# Reading a Nanobody Interface on FliT

The target is flagellar protein FliT, from a hydrothermal vent metagenome.

Target sequence: MNAMARETQWQNIMQMTEQLRELSTQEDWQKMNEVSTQRQIKLEHFFASSVAESEVELVAEGIQKILHSDQILMQISQKQKQQISSEVQKISSGRQAVKAYGQFKNA

Starting nanobody, numbered sequentially from its first residue: QVQLQESGGGLVQAGGSLRLSCAASGYTVSDLLNGWYRQAPGKEREFVAAILRNGHTIYADSVKGRFTISRDNAKNTVYLQMNSLKPEDTAVYYCAALDLRAFGGGYWGQGTQVTVSS

Structure prediction before any mutation:
Amino acid sequence: MNAMARETQWQNIMQMTEQLRELSTQEDWQKMNEVSTQRQIKLEHFFASSVAESEVELVAEGIQKILHSDQILMQISQKQKQQISSEVQKISSGRQAVKAYGQFKNA
Amino acid sequence: QVQLQESGGGLVQAGGSLRLSCAASGYTVSDLLNGWYRQAPGKEREFVAAILRNGHTIYADSVKGRFTISRDNAKNTVYLQMNSLKPEDTAVYYCAALDLRAFGGGYWGQGTQVTVSS
Repeated sequence: MNAMARETQWQNIMQMTEQLRELSTQEDWQKMNEVSTQRQIKLEHFFASSVAESEVELVAEGIQKILHSDQILMQISQKQKQQISSEVQKISSGRQAVKAYGQFKNA
Repeated sequence: QVQLQESGGGLVQAGGSLRLSCAASGYTVSDLLNGWYRQAPGKEREFVAAILRNGHTIYADSVKGRFTISRDNAKNTVYLQMNSLKPEDTAVYYCAALDLRAFGGGYWGQGTQVTVSS
């Protein structure tokens, strides 16, 4: 097993988690949808293999951070979804915006 | 609506055993990464154990060999079997679940108290 490649994979996942926080403050929901989708793919790939004993502390800490961060982002997204849906109803357009935002609701 | 409900906590003497349960509703436990964390008074929440979708288990060094995490898919429940309990294991134990495929699929239970005396 290549420990360097595994640690780099995890660091990328954690960097994407931080990026989602930044994108949320910028209200760039489209980019958040793209980044969150890619992060979930990387998470699924990472956990398809066994977690070595040497990786446990790093991974356990990261899981806790992801749970905390995603919970905050979901609360923010729920508030913004209500506001976006109201705006879309008034304008009679914006299926793209509702679709992109809807992915966060289901994640 | 996803909900996680812990049970099985209580007071036990050192050297004893307890089995914690985390009953899940709103999702299938075999689809998620499930875990247990604990928080003692005045300390940060710390990792205890996790079970991956493929059944692979991981443990904190402090509980390895004494605790066993398991999953019963028919009952949609995750368990933490705690043997050879020590006073240092006293904490509120929280179950957690993380959906690796869908963003925002992370959940915490409300916690169950475990107290290990003398």

The complexes and the binding outcomes below are all computed from models of target and binder together; none of them is a measurement.

## The stem of CDR3

Problem: Position 96 of the binder lies early in CDR3. The mutation A96T swaps a very small side chain for a slightly larger one with a hydroxyl group. How does predicted binding respond?

Solution: A96T is predicted to improve binding. Ala96 only grazes target Leu67, whereas Thr96 packs against it. Nearby, binder Phe47 also reaches target Val56, and Trp108 reaches Gln64. The extra bulk of Thr probably covers Leu67 better. Thr96 is carried forward in the parent sequence.

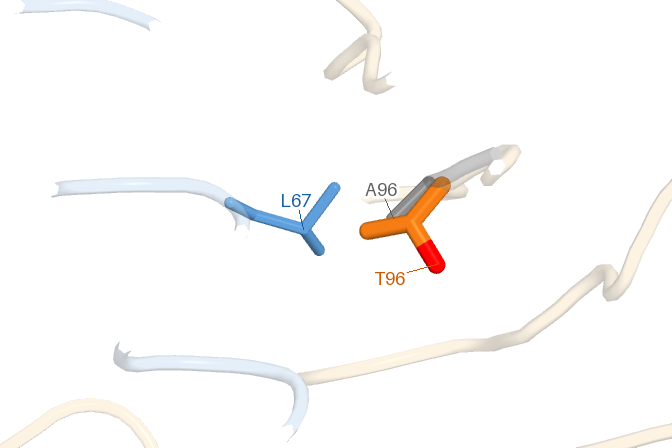
Binder mutation A96T beside target Leu67, with the old side chain in gray, the new one in orange and the target residue in blue. These views use one predicted model apiece and draw its polar contacts as dashes; only those that persist from model to model count as bonds in the text.

Problem: The next design makes three CDR3 mutations in the parent sequence, T96A/L100F/G106A. Does the set help or hurt?

Solution: This design is expected to be a much weaker binder, and the parent sequence stays. In the parent, Thr96 packs on target Leu67, and Leu100 sits against Leu43, Glu44 and Phe47 while its backbone hydrogen-bonds to Gln40. Gly106 adds only a light touch on Leu67. The new complex has no reliably placed interface, so its contacts cannot be read. The loss may include the bulk removed at position 96, but the three mutations are not separated.

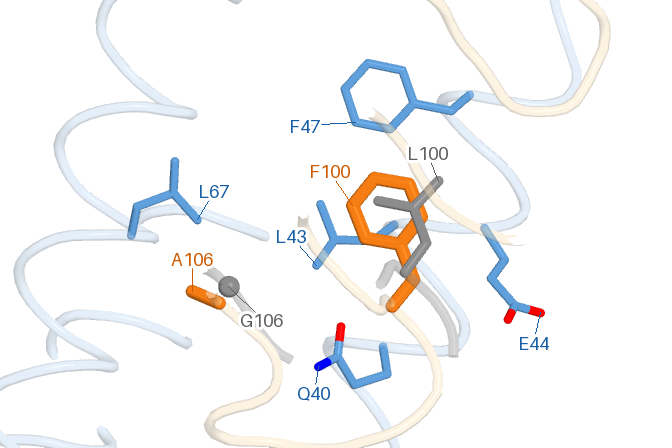
Binder mutations L100F and G106A, drawn with target residues Gln40, Leu43, Glu44, Phe47 and Leu67.

## CDR2 and the far end of CDR3

Problem: H56Q/F103P changes one residue in CDR2 and one in CDR3. Both replacements are uncharged, and Pro is much smaller than Phe. What happens?

Solution: Predicted binding is about level with the parent sequence, which is kept. Gln56 preserves all that His56 does: it packs on target Ser50 and Val51, and its side chain hydrogen-bonds to the backbone of Val51. Phe103, however, packs on Leu20, Ser36, Arg39, Asp70, Leu73 and Met74, while Pro103 merely brushes Ser36, Thr37 and Gln40. The contacts do not explain why so large a loss costs so little here.

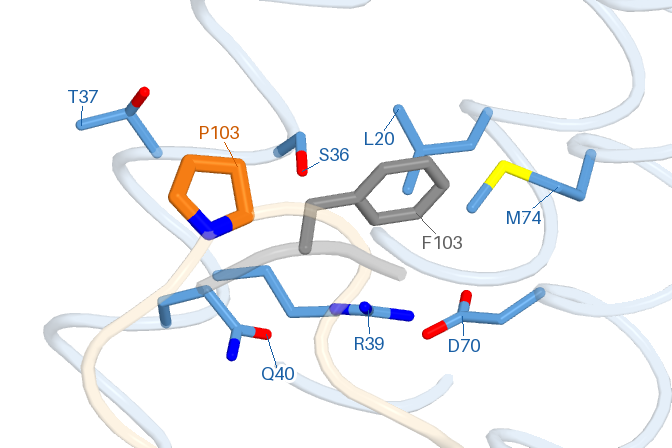
Binder mutation F103P, with target residues including Leu20, Ser36, Arg39, Asp70 and Met74.

Problem: I58L, in CDR2, exchanges one aliphatic side chain for another of the same size. Does the difference in shape matter?

Solution: Hardly at all: the calculation favors neither version, and the parent sequence remains. Ile58 packs on target Val51 and Val56, and Leu58 does the same. This greasy pair probably accepts either aliphatic shape.

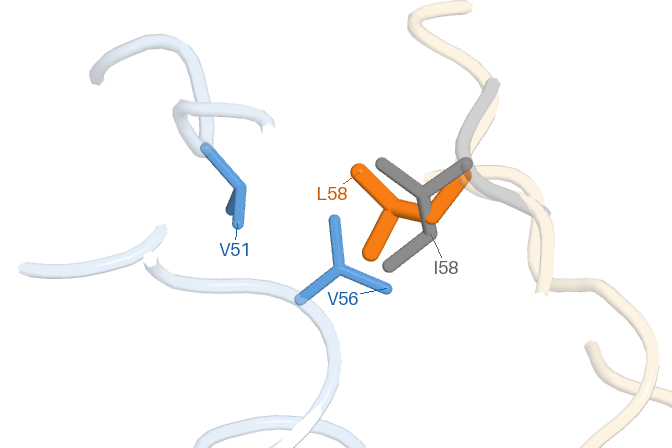
Binder mutation I58L next to target residues Val51 and Val56.

Problem: T96A/F103P removes side-chain bulk at two CDR3 positions of the parent sequence. How does this design fare?

Solution: It is predicted to diminish binding severely, so the parent sequence stands. Ala96 falls back to a faint touch on target Leu67, and Pro103 keeps only a faint one on Ser36. The binder also shifts on the target: Tyr37 loses its hydrogen bond to the backbone of Ala60, Phe47 leaves Val56, and Trp108 leaves Gln64. Losing bulk at two places may loosen the fit, though the shares of the two mutations are unknown.

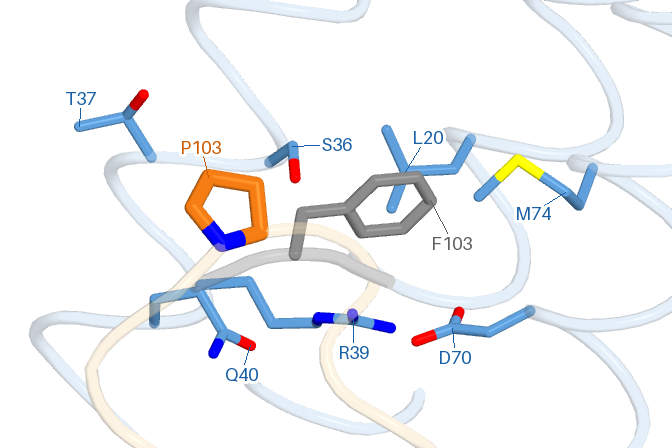
Binder mutation F103P, shown with target residues including Leu20, Ser36, Arg39, Gln40 and Met74.

Problem: L52V trims a CDR2 side chain while keeping it hydrophobic. Is the shorter residue enough?

Solution: It appears to be, since predicted binding stays about the same; the parent sequence is not replaced. Leu52 packs on target Phe47, and so does Val52. Leu98 of the binder also gains contact with Ile66. A modest hydrophobic side chain seems sufficient beside Phe47.

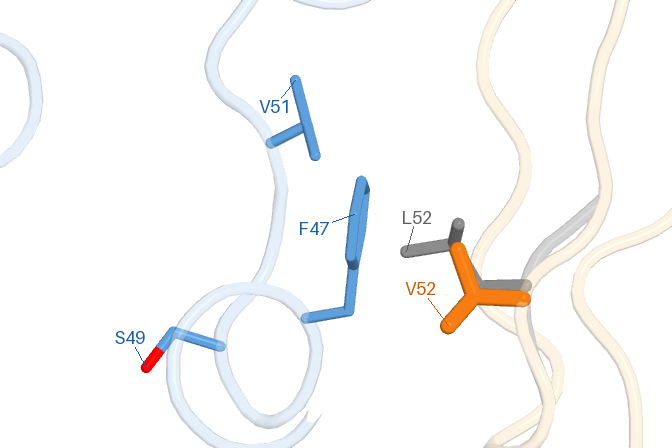
Binder mutation L52V near target residues Phe47, Ser49 and Val51.

Problem: Y107L, late in CDR3, replaces an aromatic residue with an aliphatic one. Is the ring needed?

Solution: The modelled interaction is essentially unchanged, and the parent sequence is retained. Tyr107 and Leu107 each make only marginal contact with target Leu67. With so little contact at stake, a change of side chain probably has little to act on.

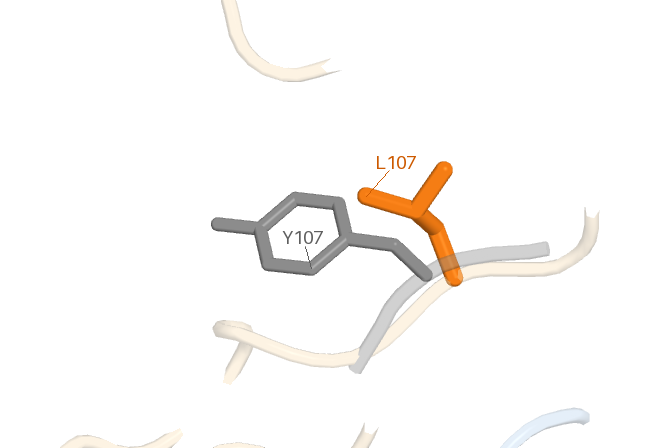
Binder mutation Y107L, with no target residue close enough to be drawn.

## Across all three loops

Problem: L33M/H56Q/R101H places one mutation in each CDR of the parent sequence. What is the combined effect?

Solution: The trio is favored by the calculation and becomes the new parent sequence, now carrying Met33, Gln56 and His101. Met33 keeps the packing of Leu33 on target Phe47 and Ile63. Gln56 keeps the contacts of His56 with Ser50 and Val51, including the hydrogen bond to the Val51 backbone. His101 still packs on Glu44 and adds a hydrogen bond to it. Meanwhile, Phe47 loses Val56 and Trp108 loses Gln64. The polar contact with Glu44 may help, but no single mutation can be credited.

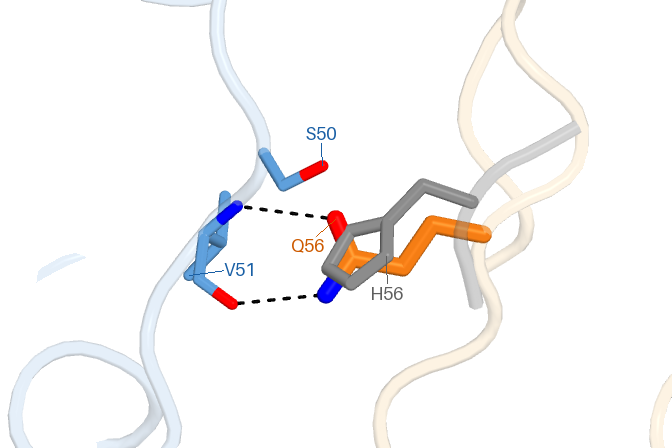
Binder mutation H56Q beside target residues Ser50 and Val51.

Problem: L98I keeps the size and greasiness of a CDR3 side chain but moves its branch closer to the backbone. Is that a neutral swap?

Solution: No, it is predicted to impair binding, and the parent sequence holds. Ile98 still packs on target Leu67, but its neighbors change. Tyr37 loses a hydrogen bond to the backbone of Gln64, Thr96 loses Leu67, and Leu52 trades Phe47 for Val51. The altered shape probably disturbs the packing around it.

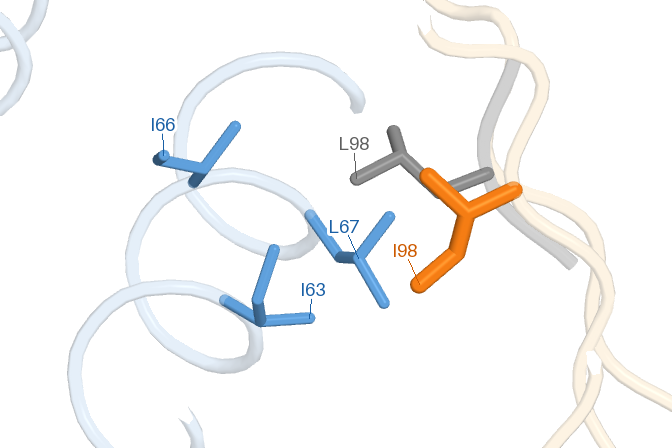
Binder mutation L98I with target residues Ile63, Ile66 and Leu67.

Problem: I58Y/Y59G moves an aromatic ring by one position along CDR2. Is binding predicted to change?

Solution: Not noticeably; the design ranks level with the parent sequence, which remains. Tyr58 packs on target Val51 and Val56, and its side chain hydrogen-bonds to the Val51 backbone, whereas Ile58 touches only Val56. Tyr59 makes a slight contact with Val56 that Gly59 lacks. Elsewhere, the hydrogen bonds from Tyr37 and Arg45 to Gln64 disappear. Gains and losses may offset each other.

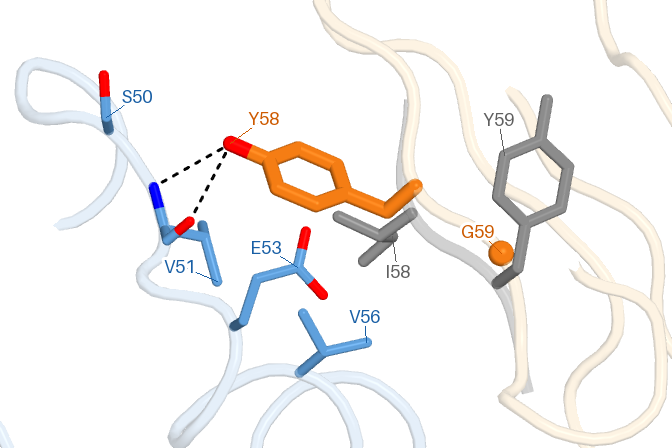
Binder mutations I58Y and Y59G around target residues Ser50, Val51, Glu53 and Val56.

Problem: I58F/F103P adds a ring in CDR2 and removes one from CDR3. Does the exchange pay?

Solution: It does not: the design is expected to be a far weaker binder, and the parent sequence is kept. Phe58 still packs on target Val56. Phe103 covers Leu20, Ser36, Arg39, Gln40, Asp70, Leu73 and Met74, but Pro103 holds only Ser36. The salt bridge between binder Arg53 and target Glu44 also goes. Lost aromatic surface at 103 is a likely contributor, although the pair is not separated and F103P came out level alongside H56Q.

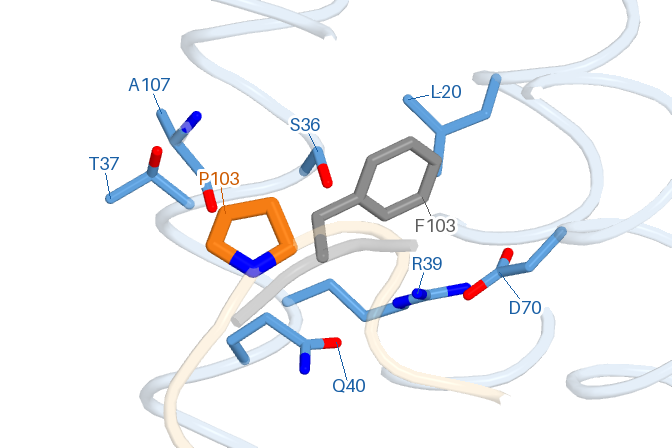
Binder mutation F103P with target residues including Leu20, Ser36, Arg39, Gln40 and Asp70.

Problem: Q56L/T96A/H101R alters three contact positions of the parent sequence at once. What is the outcome?

Solution: Predicted binding drops sharply, and the parent sequence stays. Leu56 only skims target Ser50 and Val51, and the hydrogen bond to the Val51 backbone is gone. Ala96 barely reaches Leu67. Arg101 leaves Glu44 for a slight touch on Gln40, and Phe103 loses Arg39, Gln40 and Asp70. An aliphatic side chain at 56 cannot replace the hydrogen bond, but that is only one of several losses.

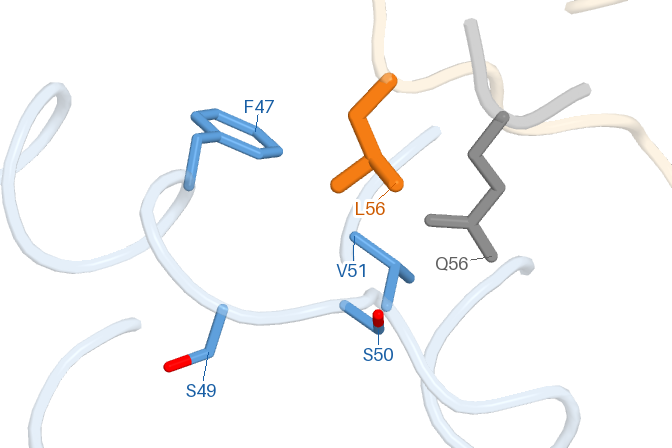
Binder mutation Q56L near target residues Phe47, Ser49, Ser50 and Val51.

## Facing target Gln40 and Glu44

Problem: R53V/A102T removes a charge from CDR2 and adds a small polar side chain in CDR3. Does the design gain or lose?

Solution: It is predicted to boost binding, and Val53 and Thr102 join the parent sequence. Yet Arg53 forms a salt bridge with target Glu44, and Val53 makes no lasting contact at all. Thr102 keeps the hydrogen bond that the backbone of Ala102 makes to Gln40. Trp108 gains Gln64. These contacts do not clearly account for the improvement, and the two mutations are not tested apart.

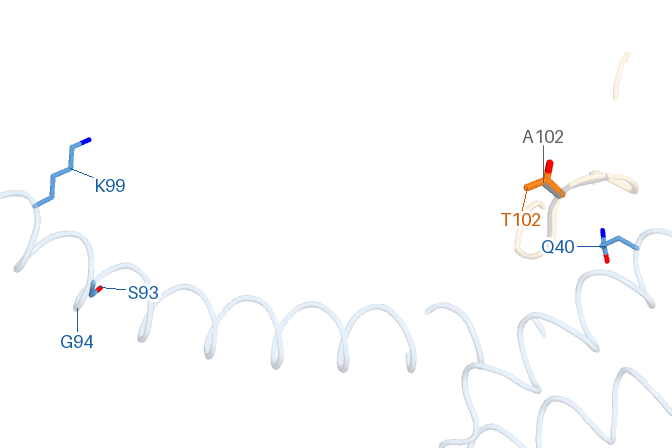
Binder mutation A102T, with target residues Gln40, Ser93, Gly94 and Lys99.

Problem: F103K replaces an aromatic CDR3 side chain with a long, positively charged one. Can Lys do the same job?

Solution: F103K is disfavored by the calculation, so Phe103 remains in the parent sequence. Phe103 packs on target Leu20, Ser36, Arg39, Gln40, Asp70, Leu73 and Met74; Lys103 has no stable contact. The backbone hydrogen bond to Gln40 passes from Thr102 to His101, and Trp108 loses Gln64. A charged chain is probably a poor substitute for a ring against Leu20, Leu73 and Met74.

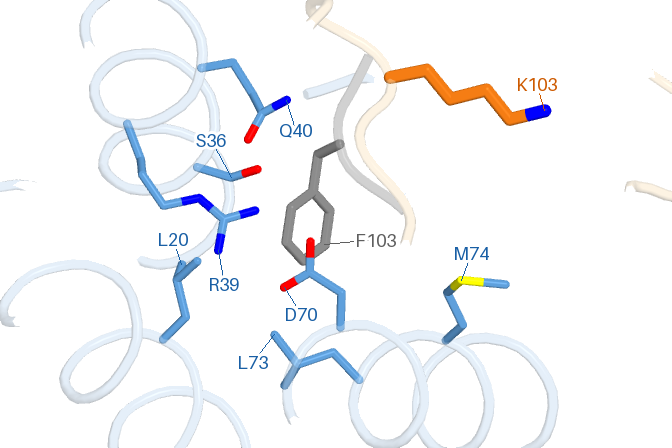
Binder mutation F103K among target residues including Leu20, Arg39, Asp70, Leu73 and Met74.

Problem: G104F puts a large aromatic residue where CDR3 has no side chain. Is more surface better?

Solution: Here the modelled interaction gets weaker, and the parent sequence is unchanged. Gly104 lightly touches target Asp70 and Met74, while Phe104 packs on both and on Leu73. In return, Phe103 loses Arg39, Gln40 and Asp70. The added bulk probably crowds its neighbor, so new contacts come at the expense of old ones.

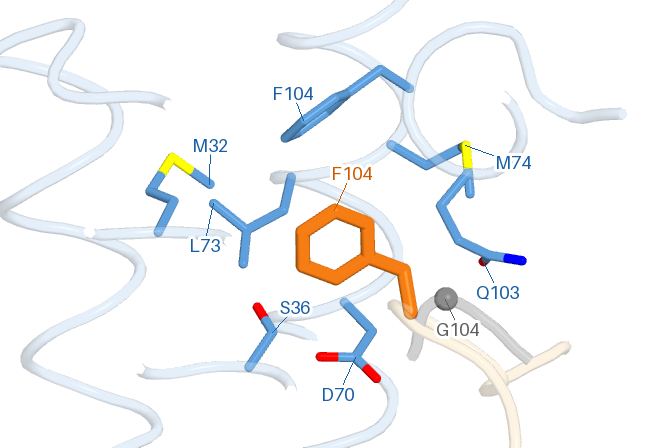
Binder mutation G104F with target residues including Met32, Ser36, Asp70, Leu73 and Met74.

## The hydrophobic center and its edges

Problem: M33Q/Q56M makes CDR1 more polar and CDR2 more hydrophobic. How does the parent sequence take the exchange?

Solution: Badly, with a large predicted loss of binding; the parent sequence is retained. There, Met33 packs on target Phe47 and Ile63, and Gln56 holds Ser50 and Val51 with a hydrogen bond to the Val51 backbone. The model finds no dependable placement for the new design. Each side chain may suit its site poorly in polarity, but the two effects cannot be told apart.

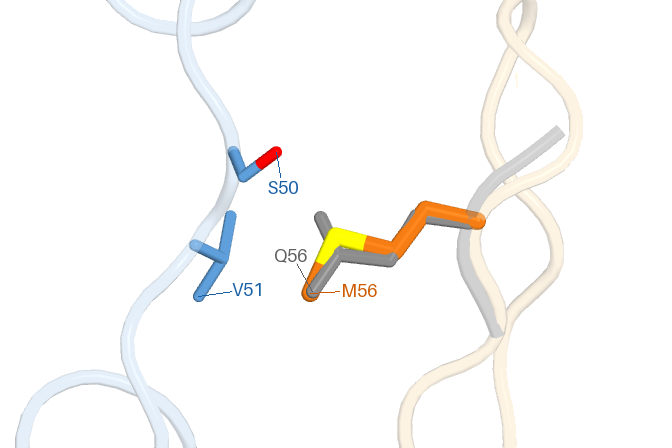
Binder mutation Q56M, laid onto the parent's pose beside target residues Ser50 and Val51.

Problem: M33K/T96I/L98G brings a charge to CDR1 and both adds and removes bulk in CDR3. What follows?

Solution: The design is expected to bind far more weakly, leaving the parent sequence in place. In that parent, Met33 packs on target Phe47 and Ile63, Thr96 on Leu67, and Leu98 on Ile66 and Leu67. The new complex is too uncertain to show what replaces them. A charge at 33 and a missing side chain at 98 both seem ill suited to greasy surroundings, but the blame cannot be divided.

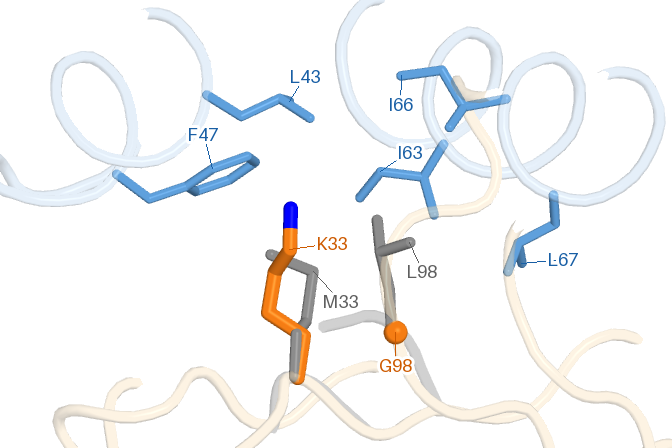
Binder mutations M33K and L98G, laid onto the parent's pose near target residues Leu43, Phe47, Ile63, Ile66 and Leu67.

Problem: T96I/L100Y/F103Y enlarges three CDR3 side chains. Does the larger surface help?

Solution: No; binding is predicted to be greatly impaired, and the parent sequence stays. Ile96 still packs on target Leu67, and Tyr100 packs on Leu43, Glu44 and Phe47. Tyr103 keeps Leu20, Ser36 and Leu73 and adds Met32, but loses Arg39, Gln40, Asp70 and Met74. The backbone hydrogen bonds from residues 99, 100 and 102 to Gln40 all vanish. The extra size may push the loop out of place, though no one mutation is isolated.

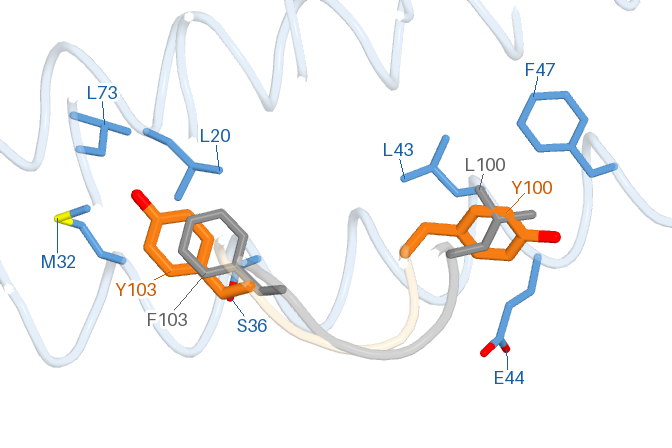
Binder mutations F103Y and L100Y with target residues including Leu20, Met32, Ser36, Leu43 and Phe47.

Problem: M33L/D99N/H101R changes three contact residues while keeping much of their character. Is the parent sequence improved?

Solution: Neither improved nor harmed, by prediction, so the parent sequence is kept. Leu33 packs on target Phe47 and Ile63 as Met33 does, and the backbone of Asn99 keeps the hydrogen bond to Gln40. Arg101 replaces the hydrogen bond of His101 to Glu44 with a salt bridge. Thr102 loses its backbone hydrogen bond to Gln40. Similar chemistry at 33 and 101 probably keeps the balance.

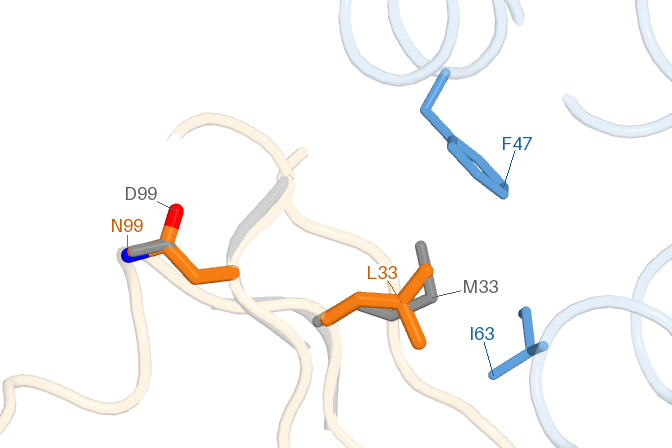
Binder mutations M33L and D99N, with target residues Phe47 and Ile63.

The best design overall is therefore the parent sequence with Met33, Val53, Gln56, Thr96, His101 and Thr102, predicted to bind far better than the starting nanobody.

Final sequence: QVQLQESGGGLVQAGGSLRLSCAASGYTVSDLMNGWYRQAPGKEREFVAAILVNGQTIYADSVKGRFTISRDNAKNTVYLQMNSLKPEDTAVYYCTALDLHTFGGGYWGQGTQVTVSS

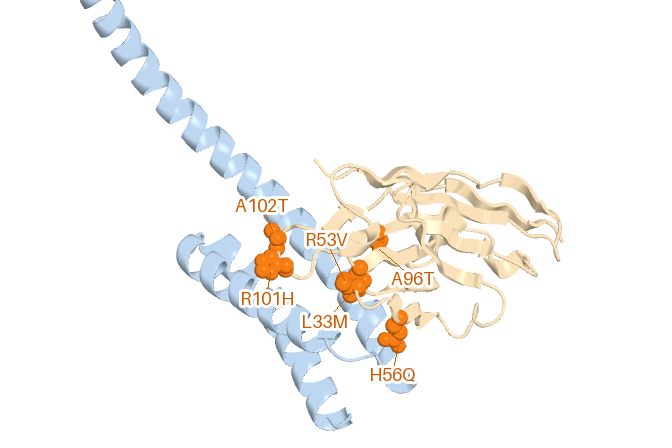
The whole final complex, with the target in pale blue, the binder in pale orange, and the side chains that differ from the start as orange spheres.

## What this target wants from a binder

The predictions favor a hydrophobic center. Binder position 33 suits Leu or Met against target Phe47 and Ile63, and position 98 favors Leu over Ile. Position 52 accepts Leu or Val, and position 58 accepts Ile or Leu. Thr is favored over Ala at 96, beside Leu67.

At 103, Phe is the best-supported choice. Lys alone is unfavorable; Pro and Tyr were tried only in combinations, mostly with large losses, though one Pro design came out level. Position 104 favors Gly over bulky Phe.

Polar contacts finish the edges. Gln or His at 56 can bond to the Val51 backbone, and His or Arg at 101 can engage Glu44. The salt bridge from Arg53 seems dispensable. The CDR3 backbone should stay free to meet Gln40, although the bond from residue 102 is not essential in every design.

Polar or charged residues at 33, hydrophobic ones at 56, and several enlarged CDR3 side chains at once are best avoided, with some doubt, because each was tested only in company.